Target, a DUF2283 domain-containing protein from Archaea, possibly one domain of a longer chain: MEIEYLNYDEQTDHLTIYKSEEKIVSNIDTGLAILSLNKRKEIVGIEFMGATQNFKVPLDILKNLQGCRVEMRYNPSTKILIINAILEYQHKESPIVCSYENFDMGNTAFTQKFACSIS
Binder, the 63-residue minibinder as it stands at the outset: NITVFHVIALIPVTEKRVLIYAKQFLFANLGKHVSLKEIKLFKDGKDYIFEYDGEEYLIEIEQ

The predicted pose of the binder on its target:
């Protein structure tokens, strides 16, 4: 059984989005988000720290969260990583967008997408 | 052998943040959802060692 994890922890106000069946070996802590990498240096997870406070996601959405979609786009010429997460609830979507400058993921452009559901 | 977990920190690192790194490692790699209070943390120079369920893990921090 393959499980993709999406979890909101009310005590910490942290939203965790993790691609299942991936072993993480490292993190990059950007301050407001922690990016989790596998052995191949692919981003397979992200933790948004302060989902209500820093990213302004309504609490009722986080408590009723049904799924998410994540797109990550890396430009090796600029060394900019853009992360666009769409949180899914009932009849609405709520976005989180992050941009990271001076983010060296090598010289190859990539776009990576994954989807998460409540499990 | 000790399992090593690498963190590149773009911000100053506190012990509270290191506990967050450990919690994420335990969740992602072992499927364990633990509270920060359940993790025993020991400083090892600029790095940290945490203990969970009788096992020790090294967190290497790069800034």
């Amino acid at each position: 059984m393959e499980i993709e994890y999406l979890n909101y922890d009310e005590q910490t106000d942290h939203l965790t989005i993790y691609k299942s069946e991936e072993k993480i070996v490292s993190n990059i802590d950007t301050g407001l988000a922690i990016l989790s990498l596998n052995k191949r240096k692919e981003i397979v997870g992200i933790e948004f720290m302060g989902a209500t406070q820093n990213f302004k996601v309504p609490l009722d959405i986080l408590k009723n969260l049904q799924g998410c979609r994540v797109e990550m786009r890396y430009n090796p010429s600029t060394k900019i990583l853009i992360i666009n997460a769409i949180l899914e609830y009932q009849h609405k979507e709520s976005p989180i967008v992050c941009s990271y400058e001076n983010f060296d993921m090598g010289n190859t452009a990539f776009t990576q997408k994954f989807a998460c559901s409540i499990s | 052998n000790i399992t090593v977990f690498h963190v590149i920190a773009l911000i100053p690192v506190t012990e509270k943040r290191v506990l967050i790194y450990a919690k994420q490692f335990l969740f992602a790699n072992l499927g364990k959802h633990v509270s920060l209070k359940e993790i025993k943390l020991f400083k090892d120079g600029k790095d940290y060692i945490f203990e969970y369920d009788g096992e020790e893990y090294l967190i290497e921090i790069e800034q």

The site on the target combines a strand running from Val25 to Asp29, neighboring strand residues such as Tyr5, Tyr18, Ile34 and Met49, and loop residues including Ile24 and Gly31. It offers exposed backbone, greasy and aromatic surface, and acidic groups at Asp29 and Glu47. Every structure and every outcome here is a model's computed opinion of the interface; nothing has been measured at the bench.

The binder meets this site with its first strand and first helix. Strand residues His6 and Ile8 form backbone hydrogen bonds with target Val25, Asn27 and Asp29, while Phe5 lies against target Ile24 through Asn27. On the helix, Arg17 forms a salt bridge with target Asp29, and Phe27 sits among target Tyr5, Thr16 and Tyr18. Each step below is compared with the parent, the best design so far.

Step 1 is the mutation Lys23 to Glu, on the binder's first helix. The predicted effect is negative, and the parent stays. The original Lys23 forms a salt bridge with target Asp9. The new Glu loses it and sits near target Glu47, while binder Asn29 loses its contact with target Lys23. Placing a negative charge beside another is a likely reason for the drop.

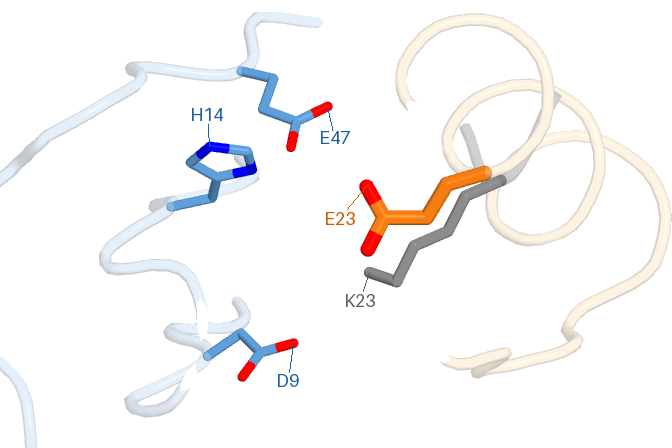
Lys23 to Glu, with the old side chain in gray, the new one in orange, and target Asp9, His14 and Glu47 in blue. Dashes in these pictures mark polar contacts in a single prediction; the discussion ignores those that don't recur across predictions.

Step 2 is Arg17 to Leu, near the start of the same helix. The mutant scores far below the parent, which is kept. Arg17 pairs with target Asp29, hydrogen-bonds to the backbone of target Gly31 and rests against target Met49. With Leu, the model no longer places this part of the binder reliably. An uncharged, nonpolar side chain cannot pair with Asp29, which probably contributes.

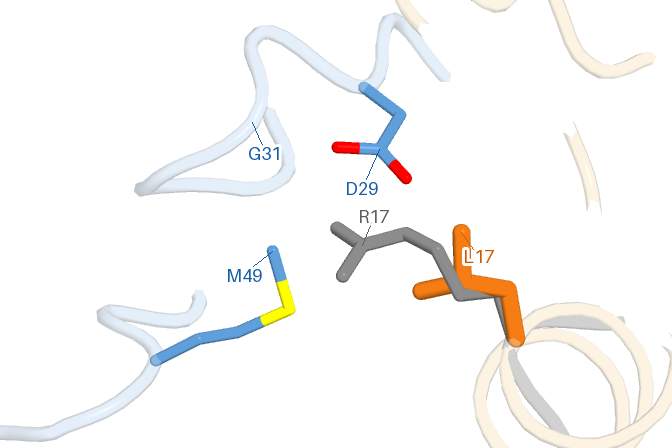
Arg17 to Leu, shown with target Asp29, Gly31 and Met49.

Step 3 returns to the same position with Arg17 to Lys. This mutant is predicted to bind more weakly than the parent, and it is dropped. Lys keeps the positive charge, the salt bridge with target Asp29, the hydrogen bond to the backbone of target Gly31 and the contact with target Met49. The listed contacts therefore do not explain the loss.

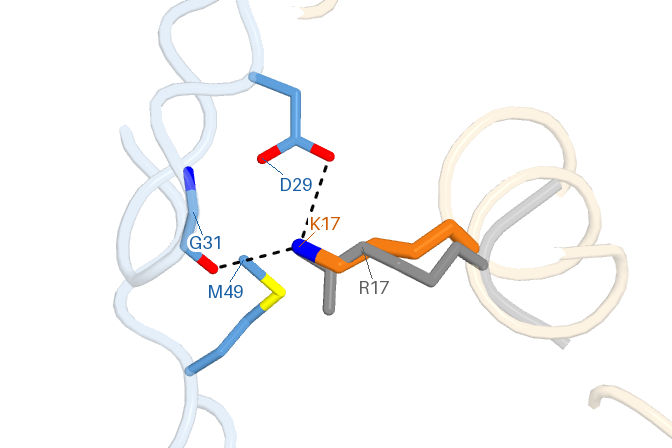
Arg17 to Lys, shown with target Asp29, Gly31 and Met49.

Step 4 is Arg17 to Asn. The predicted effect is neutral: the mutant scores level with the parent and is not carried forward. Asn gives up the salt bridge and the contacts with target Gly31 and Met49 but hydrogen-bonds to target Asp29, while binder Ile20 gains contact with target Ile34. A polar side chain that still engages Asp29 may be enough here, although the Lys result warns that such contacts do not settle the ranking alone.

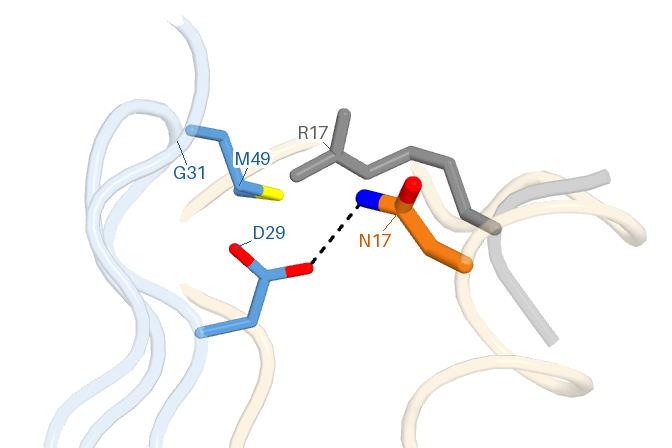
Arg17 to Asn, shown with target Asp29, Gly31 and Met49.

Step 5 combines two mutations, Val7 to Leu on the first strand and Ala28 to Phe on the helix. Together they score below the parent, which remains in place. Leu7 still touches target Asn27, as Val7 did. Phe28 keeps Ala28's contacts with target Tyr18 and Ile24 and spreads onto Ser36, Val44 and Gly45. More contact does not bring a better prediction, and the pair alone cannot show which mutation is responsible.

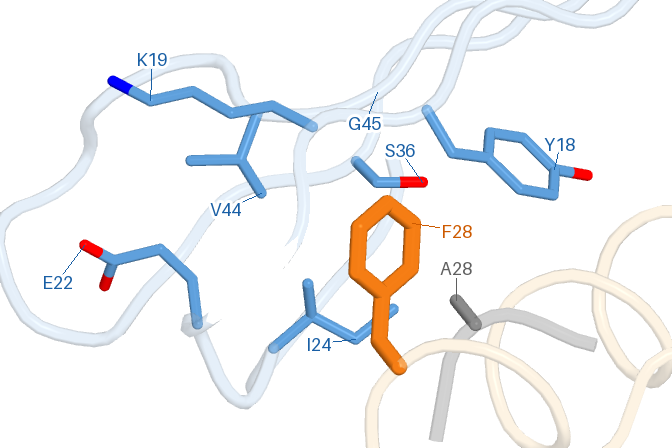
Ala28 to Phe, shown with target Tyr18, Lys19, Glu22, Ile24, Ser36, Val44 and Gly45.

Step 6 is Ile20 to Met, on the helix. The predicted effect is negative, so the parent is unchanged. Met20 keeps the contact with target His14 and adds one with target Met49. Elsewhere, binder Phe5 loses target Val25 and Ser26, and Val7 loses target Asn27. The local gain probably fails to repay the weakened packing along the strand.

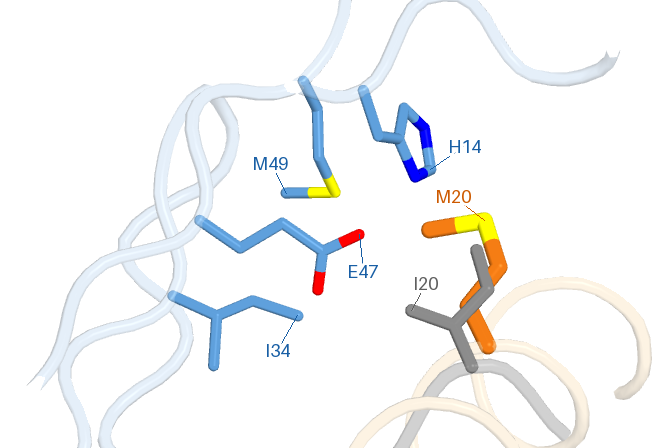
Ile20 to Met, shown with target His14, Ile34, Glu47 and Met49.

Step 7 is Ala9 to Leu, at the end of the first strand. Mutant and parent are predicted to be about equal, and the parent is retained. Either side chain makes only marginal contact with target Asp29, so the added bulk finds little new surface. Binder Leu10 loses its contact with target Ile28, with no visible cost in the ranking.

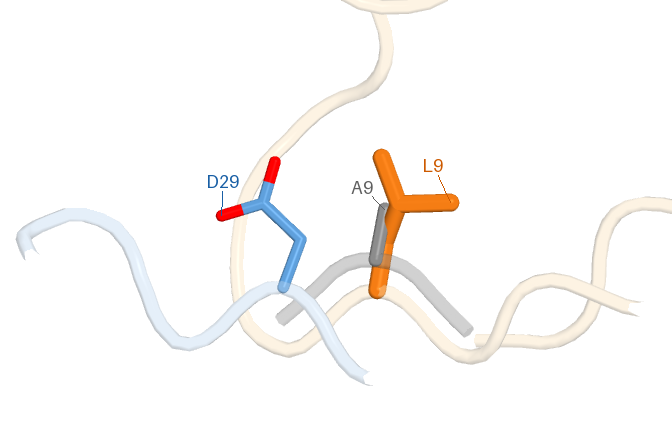
Ala9 to Leu, shown with target Asp29.

Step 8 takes Val7 to Leu by itself. It scores far below the parent and is rejected. Both side chains touch target Asn27, so the contacts offer no explanation for so large a fall. Nor do the effects of mutations simply add up, since the same change paired with Phe28 in step 5 gives a smaller drop.

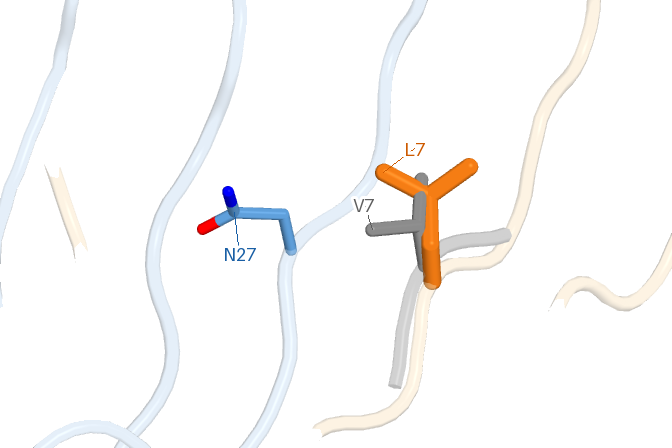
Val7 to Leu, shown with target Asn27.

Step 9 is Ala28 to Gly, on the helix. This mutant is predicted to bind more tightly than the parent and becomes the new parent. Ala28's contacts with target Tyr18 and Ile24 disappear, but the backbone of Gly28 now hydrogen-bonds with that of target Ile24. Binder Phe27 gains target Ile3, while Asn29 loses its packing on Ile24. Removing the small side chain may let the two backbones come together.

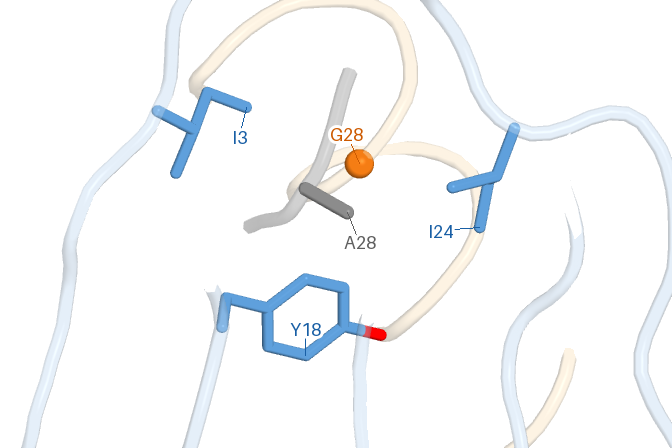
Ala28 to Gly, shown with target Ile3, Tyr18 and Ile24.

Step 10 is Leu30 to Phe, near the end of the helix, on the parent that carries Gly28. The mutant scores below it and is not kept. Leu30 has only a marginal contact with target Met1, and Phe30 has no steady one. Around it, Phe27 trades target Ile3 for Thr16, Asn29 trades Lys23 for Ile24, and His33 trades Tyr5 for Asn7. The larger side chain finds no firm place on the target, which may be why it does not help.

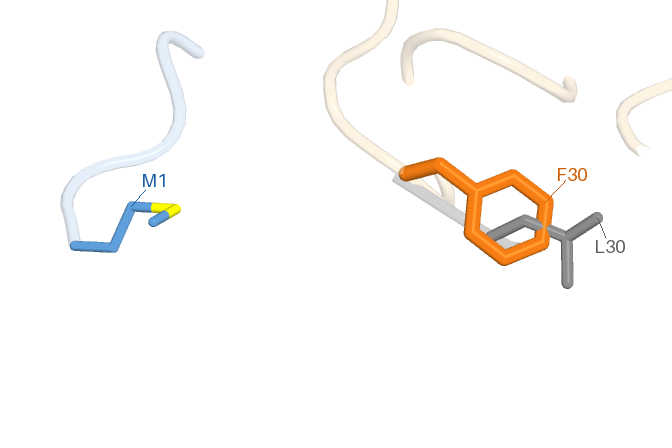
Leu30 to Phe, shown with target Met1.

Step 11 puts two prolines in the helix, Arg17 to Pro and Lys23 to Pro. The predicted effect is strongly negative, and the parent stands. Arg17's salt bridge with target Asp29 and Lys23's slight contact with target Glu47 are both lost, and neither proline is placed reliably. Proline is poorly suited to the middle of a helix, a plausible cause, though the two changes are not separated.

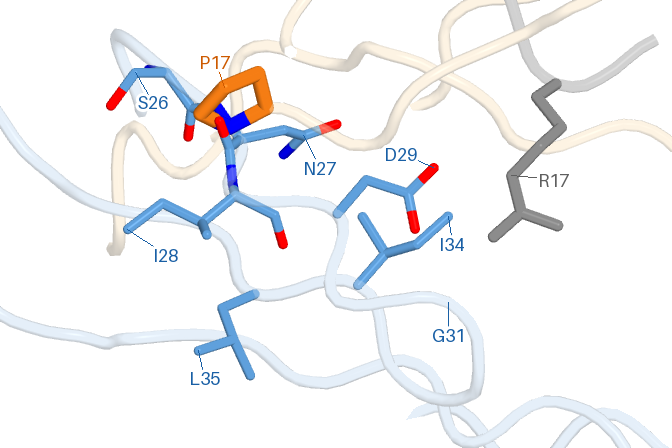
Arg17 to Pro, laid onto the earlier design's pose, with target Ser26, Asn27, Ile28, Asp29, Gly31, Ile34 and Leu35.

Step 12 pairs Tyr21 to Gln with Leu30 to Phe, both on the helix. The double mutant scores above the parent and replaces it. Tyr21 hydrogen-bonds to target Asp29 and packs on Asp29 and Ile34; Gln21 hydrogen-bonds to both Asn27 and Asp29. Phe30 makes the same marginal contact with target Met1 as Leu30. Since Phe30 alone scores lower on this same parent, Gln21 probably matters to the gain, perhaps through its added polar contact, but it is not tested alone.

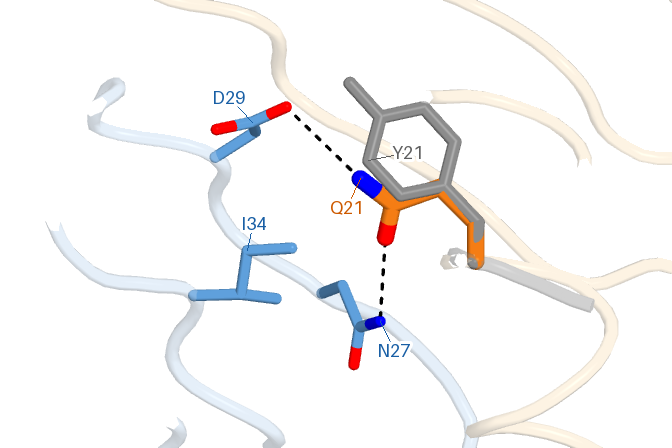
Tyr21 to Gln, shown with target Asn27, Asp29 and Ile34.

Step 13 joins Val4 to Leu on the strand with Arg17 to Gln on the helix. This pair is predicted to bind much more weakly than the parent, which now holds Gln21 and Phe30. Position 4 keeps a faint contact with target Val25. Gln17 has no salt bridge and only grazes target Asp29 and Gly31, while binder Leu10 and Ile11 both lose contact with Asp29. Weaker engagement of Asp29 fits the drop, but the pair cannot assign blame. The parent stays.

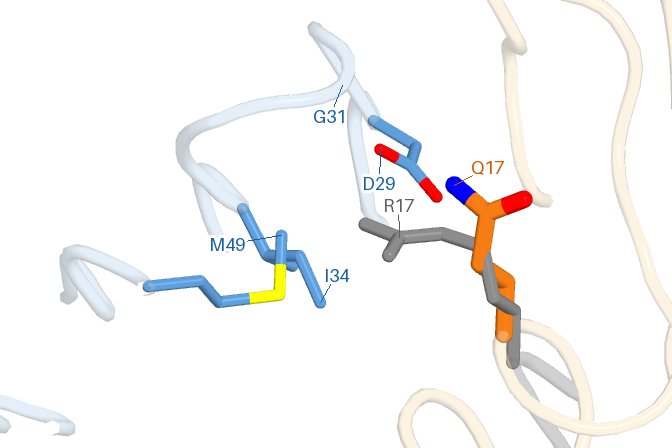
Arg17 to Gln, shown with target Asp29, Gly31, Ile34 and Met49.

Step 14 is His6 to Asn, on the strand. The mutant is predicted to match the parent, so nothing is carried forward. Both residues form backbone hydrogen bonds with target Val25 and Asn27, and both touch Ser26. Because the main bonds come from the backbone, a change of polar side chain plausibly matters little.

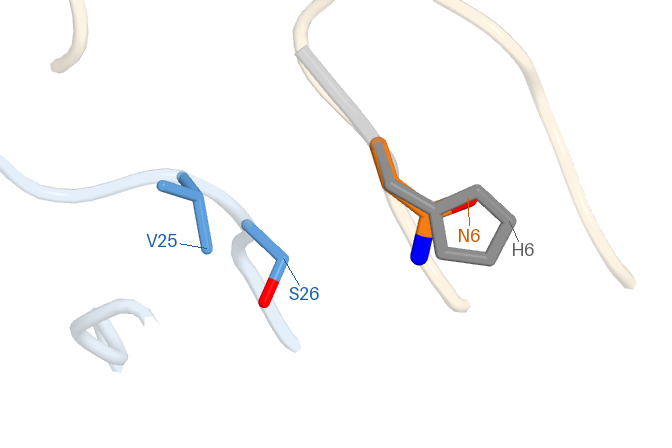
His6 to Asn, shown with target Val25 and Ser26.

Step 15 is Val13 to Leu, in the loop between strand and helix. The predicted effect is positive, and Leu13 joins the parent. Val13 has no steady contact with the target, whereas Leu13 rests on target Asp29. Arg17 regains target Met49, though binder Ile11 loses Asp29 and Ile20 loses Met49. The longer side chain probably reaches a surface that Val misses.

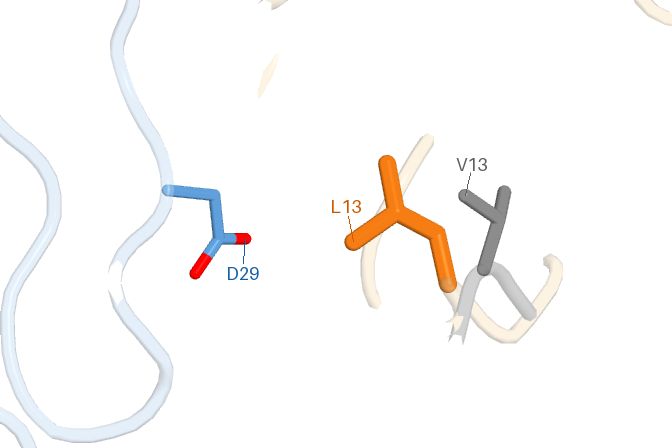
Val13 to Leu, shown with target Asp29.

Step 16 introduces two histidines, Phe5 to His on the strand and Arg17 to His on the helix. The double mutant scores far below the parent and is discarded. His5 keeps target Ser26 and Asn27 but loses Ile24 and Val25. His17 hydrogen-bonds to Asp29 without the salt bridge or the bond to the backbone of Gly31. Binder His6 also loses its backbone bond with Val25. Replacing a greasy ring with a more polar one may hurt at position 5, but the two effects are not isolated.

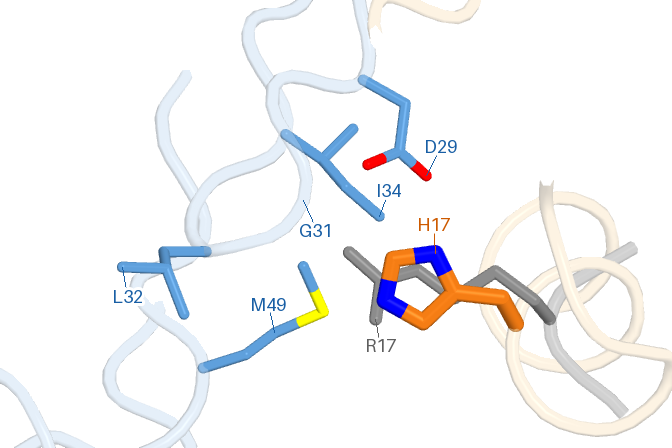
Arg17 to His, shown with target Asp29, Gly31, Leu32, Ile34 and Met49.

Step 17 combines Asn29 to Glu at the helix end with Gly31 to Val in the following loop. The predicted effect is strongly negative, and the parent is kept. Asn29 touches target Lys23 and hydrogen-bonds to the backbone of target Ile24; Gly31 only brushes target Ile3. In the double mutant neither residue has a dependable position, so the contacts cannot say which change does the damage.

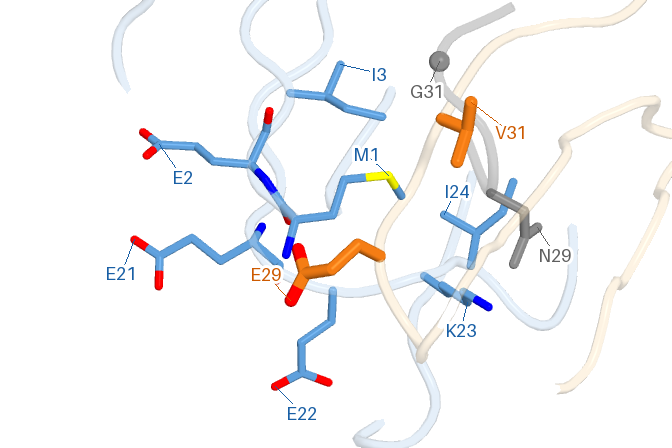
Asn29 to Glu and Gly31 to Val, laid onto the earlier design's pose, with target Met1, Glu2, Ile3, Glu21, Glu22, Lys23 and Ile24.

Step 18 is Phe27 to His, on the helix. It is predicted to bind far more weakly than the parent, which stands. Phe27 packs on target Ile3, Tyr5 and Tyr18; His27 keeps only Tyr5. Binder His33 gains a hydrogen bond to Tyr5, but Gln24 loses its bond to Asn27. A more polar ring is likely a poor match for this greasy, aromatic patch.

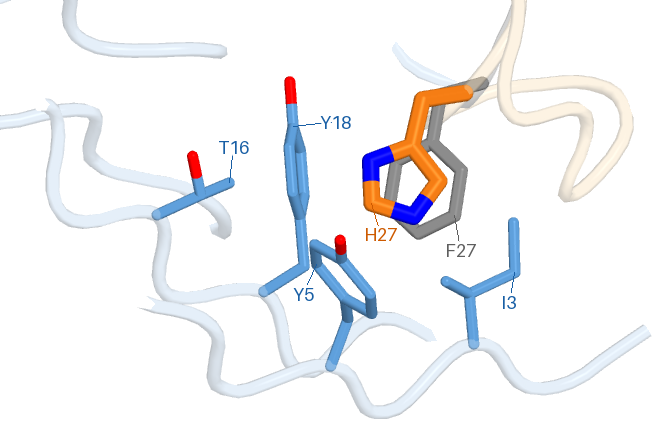
Phe27 to His, shown with target Ile3, Tyr5, Thr16 and Tyr18.

Step 19 is Asn29 to Glu alone. The mutant scores far below the parent, which is unchanged. Glu29 gains a salt bridge with target Lys23 but loses the hydrogen bond to the backbone of Ile24, and binder Phe27 and His33 lose contact with Ile3 and Tyr5. The new charge pair apparently does not make up for those losses. This mutation is enough for a large predicted drop without Val31.

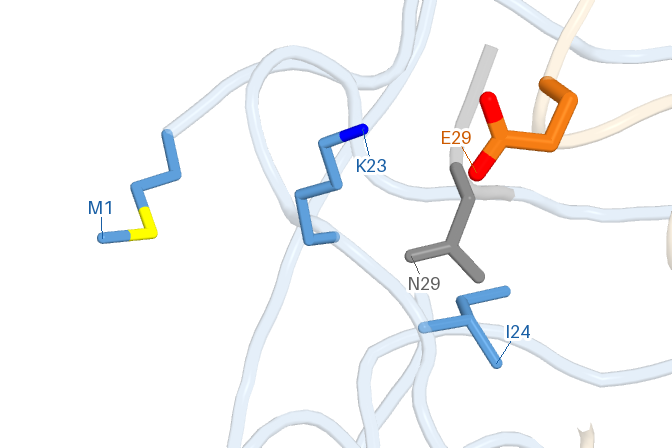
Asn29 to Glu, shown with target Met1, Lys23 and Ile24.

The best design is therefore the parent from step 15, carrying Leu13, Gln21, Gly28 and Phe30. It is predicted to bind far more tightly than the starting binder, with a confidently modeled interface: NITVFHVIALIPLTEKRVLIQAKQFLFGNFGKHVSLKEIKLFKDGKDYIFEYDGEEYLIEIEQ

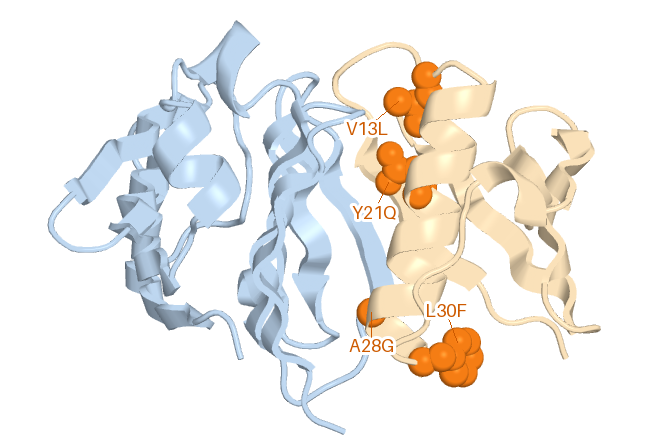
The whole final complex, with the target in pale blue, the binder in pale orange, and the side chains that differ from the start as orange spheres.

Taken together, the predictions favor a binder whose first strand pairs backbone to backbone with target Val25 through Asp29. Position 6 tolerates His or Asn, while position 7 favors Val over Leu for reasons the contacts do not show. Phe5 covers the strand's greasy side, although its replacement is tried only alongside a change at Arg17.

Target Asp29 is the polar center of the site. Arg17 suits it well; Asn ranks level in the starting design, Lys lower, and Leu far lower. Gln and His also fall far, but only in combinations. Gln21 adds hydrogen bonds to Asn27 and Asp29, with its benefit seen only alongside Phe30, and Leu13 adds contact from the loop.

At the far end of the helix, the predictions favor an aromatic, nonpolar Phe27 against Ile3, Tyr5 and Tyr18, a small Gly28 beside Ile24, and a neutral, polar Asn29 that reaches the Ile24 backbone. What they disfavor is negative charge at position 23 near Glu47 or at position 29, His in place of Phe27, and, as a pair, prolines within the helix. Extra contact is not a reliable guide by itself: Met20 gains a contact and still scores lower.